User: A phenylalanine on a helix of this Flavobacterium two-component response regulator catches my eye, because a nanobody is modelled right over it. Here are the two chains, each numbered straight through from its first residue.
Target, response regulator: MIIDDNEIDIFIASHVMLKHSFAENIIKYTDPKEALNYLIINQDDTTALPEVILLDIMMPLMNGFEFMENYEQLNNKIKKHCKVFIVSSTIDKEDLQRAEDDINVVGFQVKPIDHKFINSIS
Binder, starting nanobody: QVQLQESGGGLVQAGGSLRLSCAAAGRTSSIDATGWFRQAPGKEREFVGTMFLGSGKTYYADSVKGRFIISRDNAKNTVYLQMNSLKPEDTAVYYCAAEERLPLPGHIRHYWGQGTQVTVSS
What surrounds that phenylalanine?

Advisor: It is the target's F11, and the binder's A33, F37, F47, T50 and E99 all pack on it. Beside it on the helix, the target's E7 and I8 meet the binder's F52 and Y59, while H15 and L18 lie further along. Next to the helix runs a target strand, N25 to Y29, which the binder's third loop follows with backbone hydrogen bonds to I26 and K28. The target's K28 also forms a salt bridge with the binder's E99. Every structure and every outcome we discuss is computed; none has been measured.

User: Start with the third loop. What about G106K?

Advisor: The binder's G106 has no side chain, and its backbone hydrogen-bonds with the backbone of the target's K28. The substitution is predicted to weaken binding. The model finds no placement for K106 that it trusts, so there are no new contacts to read. One inference is that a long, positively charged side chain sits poorly beside the target's own lysine.

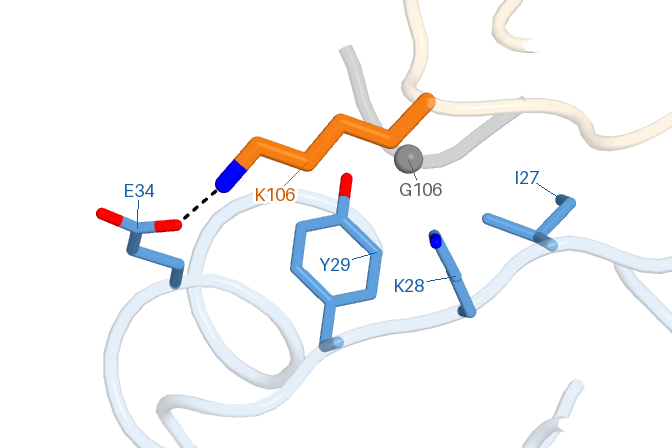
G106K, with the old residue in gray, the new one in orange and the target's I27, K28, Y29 and E34 in blue. Only one of the repeated predictions is pictured each time, with dashes for its possible hydrogen bonds; the description keeps to bonds found in a majority of the models.

User: The working design keeps G106, then. What about F52Q, over on the helix side?

Advisor: The binder's F52, in the second loop, packs on the target's E7 and I8. The calculation strongly disfavors the glutamine. Again the model offers no reliable pose, so the contacts themselves explain nothing. The likely reason is polarity: an aromatic ring suits the greasy side chain of I8, and an amide does not.

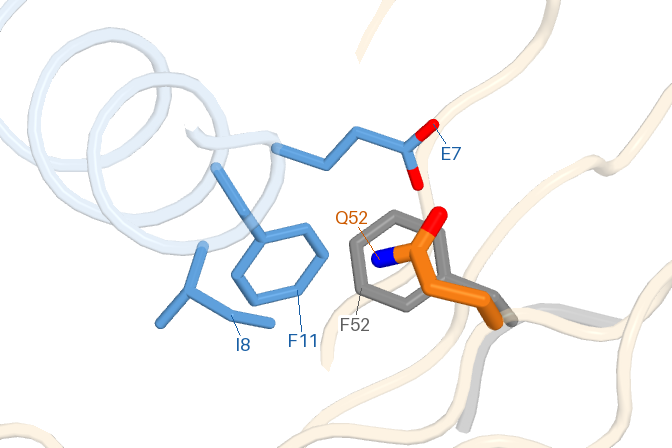
F52Q in the binder, shown near the target's E7, I8 and F11.

User: Back to position 106 with an uncharged side chain: G106Q?

Advisor: The glycine there still offers only its backbone link to the target's K28. Q106 is predicted to be strongly deleterious, and its placement is too uncertain to interpret. Since glutamine carries no charge, charge alone can't be the problem at this position; the length of the side chain may be part of it.

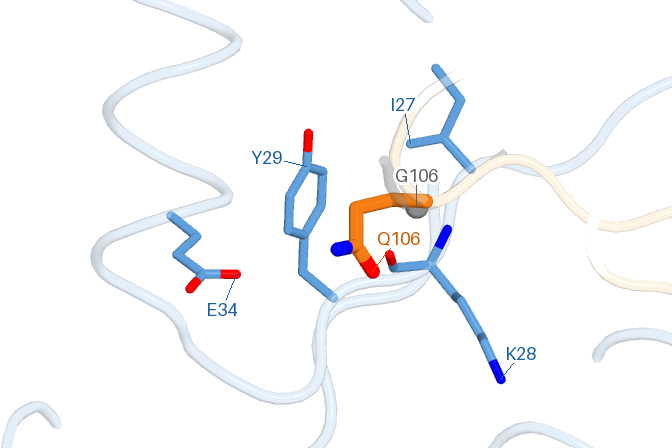
G106Q in the binder, with the target's I27, K28, Y29 and E34.

User: Now a double variant, F52P + G106R. What do those two do?

Advisor: It replaces the ring that packs on the target's E7 and I8, and it puts a long, charged side chain where the glycine pairs with K28. The pair is predicted to weaken binding severely. Neither new residue gets a dependable position. Losing the aromatic ring and adding a bulky side chain could each hurt, but this variant can't divide the blame.

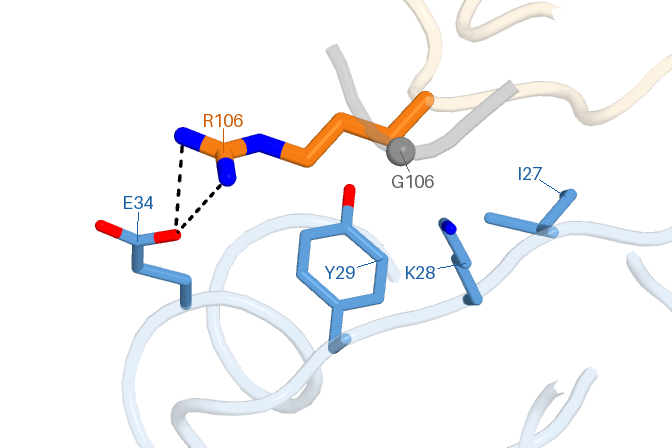
The G106R half of the double variant, beside the target's I27, K28, Y29 and E34.

User: Staying with the starting sequence as the working design, what happens with E99S?

Advisor: The binder's E99, in the third loop, packs on the target's F11 and makes the salt bridge with K28. Serine is disfavored by the calculation. S99 only grazes F11 and H15, and the salt bridge is gone. The hydrogen bond from the binder's Y59 to the target's E7 disappears as well. The probable cause is the loss of a negative charge facing a lysine.

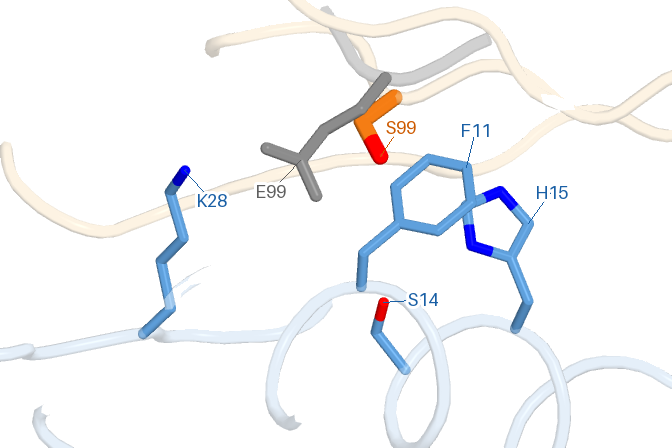
E99S in the binder, near the target's F11, S14, H15 and K28.

User: And G106L + H107M, two neighbours changed together?

Advisor: G106 brings its backbone bond to K28, and the binder's H107 packs on the target's I27 and Y38. Together the substitutions are predicted to be strongly deleterious. The model can't settle where either side chain goes. Bulk at 106 may contribute, but the two effects can't be separated here.

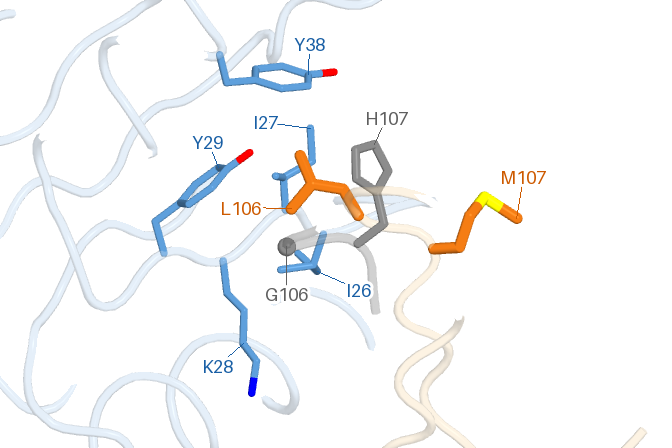
G106L and H107M laid onto the earlier design's pose, with the target's I26, I27, K28, Y29 and Y38.

User: The target has a lysine there. Would an opposite charge, G106D, suit it?

Advisor: It sounds reasonable, since the glycine's backbone already pairs with K28 and aspartate is short. Yet G106D is strongly disfavored by the calculation. No credible pose emerges, and the contacts don't say why. What can be said is that opposite charge is not enough at this position.

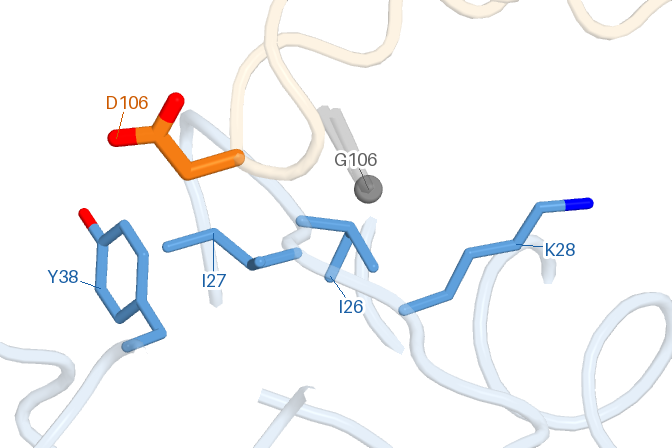
G106D laid onto the earlier design's pose, near the target's I26, I27, K28 and Y38.

User: Further along the loop, what about R109S?

Advisor: The binder's R109 makes no lasting contact with the target. The substitution is predicted to strengthen binding, so S109 joins the working design. The serine itself does little more than brush the target's L18 and E24, which hardly accounts for the gain. Perhaps a long charged side chain with no partner was simply a poor use of the position.

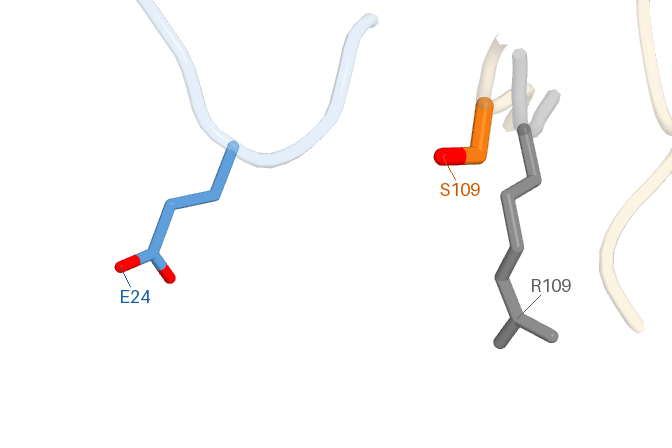
R109S in the binder, beside the target's E24.

User: With S109 in place, what does H107W + H110L do?

Advisor: In this working design the binder's H107 packs on the target's I27. Its H110 hydrogen-bonds to S14 and packs on S14, H15 and L18. The double variant is predicted to be neutral, and it is not carried forward. W107 reaches N25 as well as I27. L110 gives up the hydrogen bond but adds I26 to its packing, and E99 now packs on K28. More contact brings no net gain, and the pair alone can't show whether one half offsets the other.

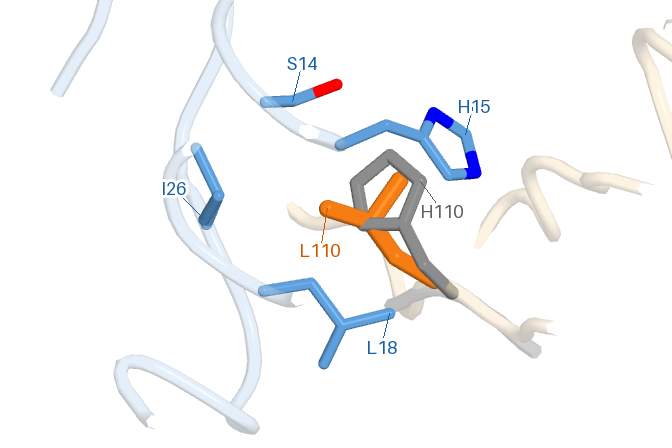
The H110L half of the double variant, with the target's S14, H15, L18 and I26.

User: Next, G35D + E99R?

Advisor: The binder's G35, in the first loop, just grazes the target's F11, while E99 packs on F11 and bridges to K28. The calculation disfavors this pair heavily. Neither residue is placed with any confidence. Arginine would set positive charge against the target's lysine, a plausible fault, though G35D may share in the loss.

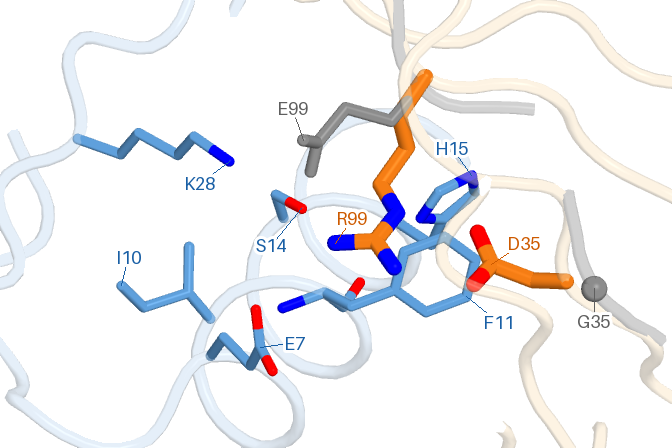
G35D and E99R laid onto the earlier design's pose, near the target's E7, I10, F11, S14, H15 and K28.

User: Would a larger hydrophobic residue help at 108, as in I108F?

Advisor: The binder's I108 shares a backbone-to-backbone hydrogen bond with the target's I26 and packs on I26 and K28. Phenylalanine is predicted to weaken binding greatly. F108 keeps the backbone bond and the packing on K28 but loses its packing on I26. The binder's H110 picks up packing on I26 and a hydrogen bond to K28, which evidently doesn't compensate. The aromatic ring may be too large for the spot isoleucine fills.

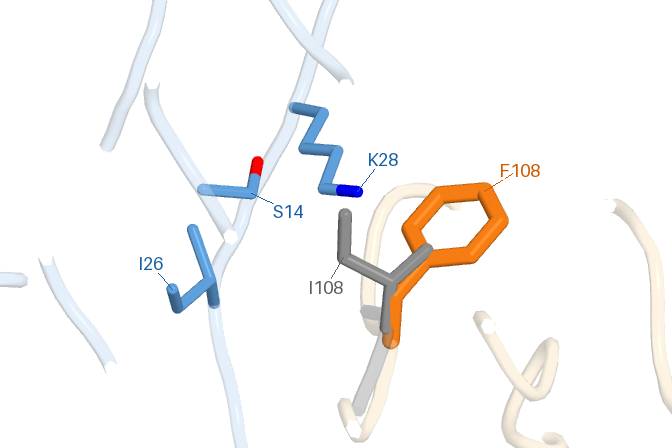
I108F in the binder, with the target's S14, I26 and K28.

User: On the helix side, how does Y59E do?

Advisor: The binder's Y59 hydrogen-bonds to the target's E7 and packs on E7 and I8. Glutamate there is predicted to be deleterious. E59 still packs on I8, but both contacts with E7 are lost. Two negative charges facing each other would explain that.

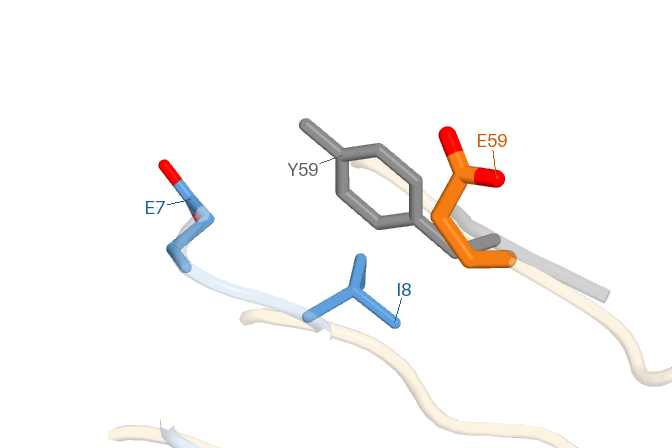
Y59E in the binder, beside the target's E7 and I8.

User: And F52V, which stays hydrophobic?

Advisor: F52 covers the target's E7 and I8. The valine is strongly disfavored by the calculation. V52 has only a faint touch on E7 and none on I8, and Y59 stops packing on E7, although E99 gains packing on K28. Being greasy is apparently not enough; valine is probably too small to reach.

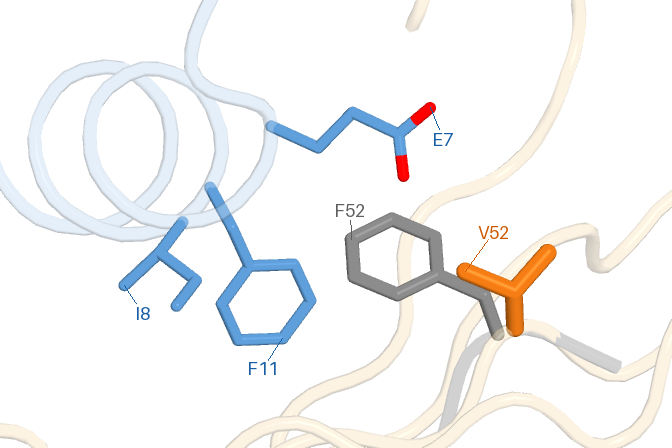
F52V in the binder, near the target's E7, I8 and F11.

User: What if H110L is made alone, with H107 left as it is?

Advisor: H110 has its hydrogen bond to the target's S14 and its packing on S14, H15 and L18. By itself, H110L is predicted to strengthen binding, and L110 enters the working design. It packs on the same three residues plus I26. E44 gains a hydrogen bond to the target's H115, and E99 packs on K28. Greasy contact seems to be worth more here than the lost hydrogen bond. Since the earlier pair with H107W came out level, the tryptophan probably costs something.

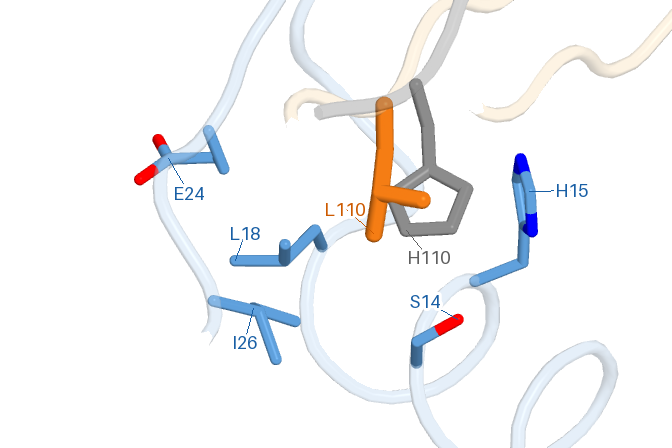
H110L in the binder, with the target's S14, H15, L18, E24 and I26.

User: Now E100Q + G106N?

Advisor: The binder's E100 has no settled contact with the target, and G106 has only its backbone bond to K28. The pair is predicted to be beneficial, and both substitutions are carried forward. Q100 still touches nothing steadily. N106 keeps the backbone bond, adds a side-chain hydrogen bond to the backbone of K28, and packs on Y29. The contacts point to the short, polar asparagine, but nothing isolates it from E100Q.

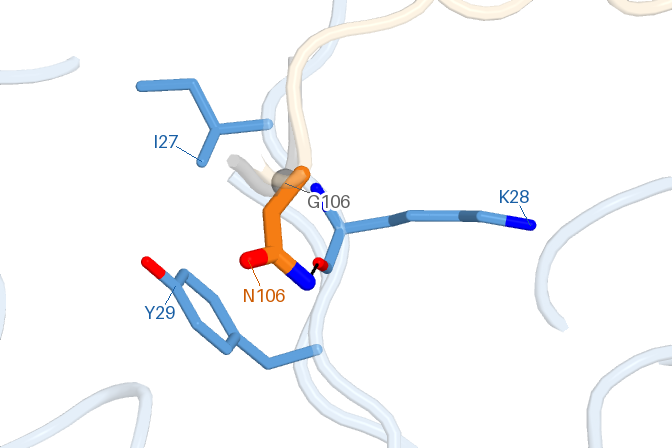
The G106N half of the double variant, beside the target's I27, K28 and Y29.

User: From that working design, what about F52Y + N106P?

Advisor: F52 packs on the target's E7 and I8, and N106 holds K28 through backbone and side chain while packing on Y29. This variant is predicted to be severely deleterious, and neither new residue has a pose worth reading. Proline has no backbone N–H to give to a hydrogen bond, so it is a reasonable suspect, but F52Y can't be judged separately.

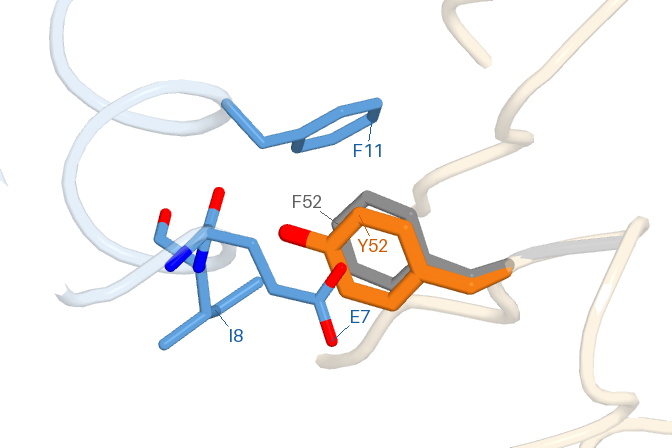
The F52Y half of the double variant, laid onto the earlier design's pose near the target's E7, I8 and F11.

User: And Y111S, near the end of the loop?

Advisor: The binder's Y111 makes only light contact with the target's H15 and L18. The change makes almost no difference in the calculation, so the working design keeps its tyrosine. S111 hydrogen-bonds to H15 through its backbone. The tyrosine side chain had little contact to lose, which fits the flat result.

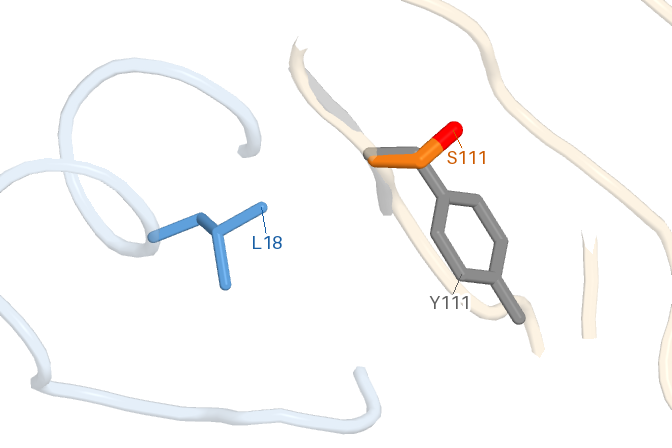
Y111S in the binder, with the target's L18.

User: What about H107W + I108T?

Advisor: H107 packs on the target's I27 and Y38; I108 pairs with I26 through the backbone and packs on I26 and K28. The pair is predicted to weaken binding, and it is left out. W107 swaps Y38 for N25. T108 keeps its backbone bond and its packing on K28 but loses I26, and E99 no longer packs on K28. Threonine's smaller, more polar side chain may explain the lost packing, though the tryptophan could share the cost.

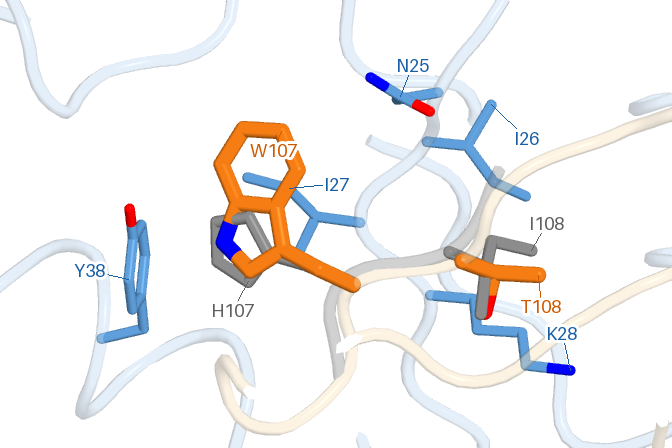
H107W and I108T in the binder, near the target's N25, I26, I27, K28 and Y38.

User: So which design does the calculation favor overall?

Advisor: The one carrying E100Q + G106N + R109S + H110L, which is predicted to bind far more strongly than the starting nanobody, through a confidently modelled interface.
Final nanobody: QVQLQESGGGLVQAGGSLRLSCAAAGRTSSIDATGWFRQAPGKEREFVGTMFLGSGKTYYADSVKGRFIISRDNAKNTVYLQMNSLKPEDTAVYYCAAEQRLPLPNHISLYWGQGTQVTVSS

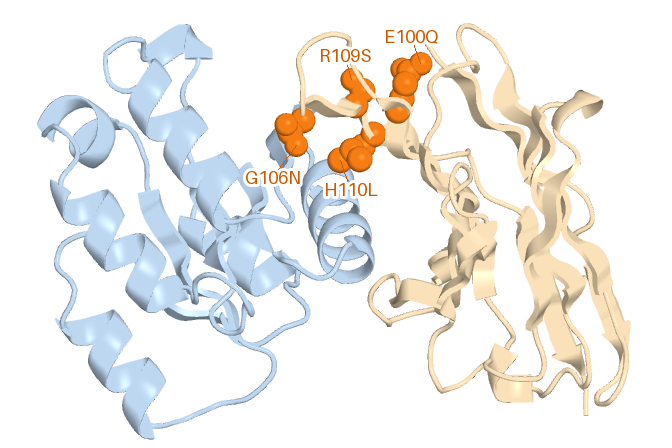
The whole final complex, with the target in pale blue, the binder in pale orange and the changed side chains as orange spheres.

User: What, then, does this target want from a binder?

Advisor: The predictions favor two anchors. On the helix, the target's E7 and I8 want a large aromatic at binder position 52: glutamine and valine both fail alone, while tyrosine was only seen alongside another change. Position 59 favors tyrosine, which can both pack and hydrogen-bond; avoid an acid facing E7.

Along the strand, keep the backbone pairing with I26 and K28. Position 108 favors isoleucine, since phenylalanine and threonine both lose packing on I26, though threonine came with a second change. Position 99 wants a negative charge for K28. Position 106 is exacting: lysine, glutamine and aspartate each do badly alone, and short, uncharged asparagine looks good, with the doubt that it arrived with E100Q. Histidine at 107 looks safer than tryptophan, an inference from paired variants.

Between the anchors, position 110 favors leucine against S14, H15 and L18. At 109, a small serine is preferred to an arginine without a partner, and in the final model it hydrogen-bonds to the target's N25. Position 111 appears tolerant, at least of serine. The broader lesson is to fit size and charge to each spot, because added contacts alone don't guarantee a better prediction.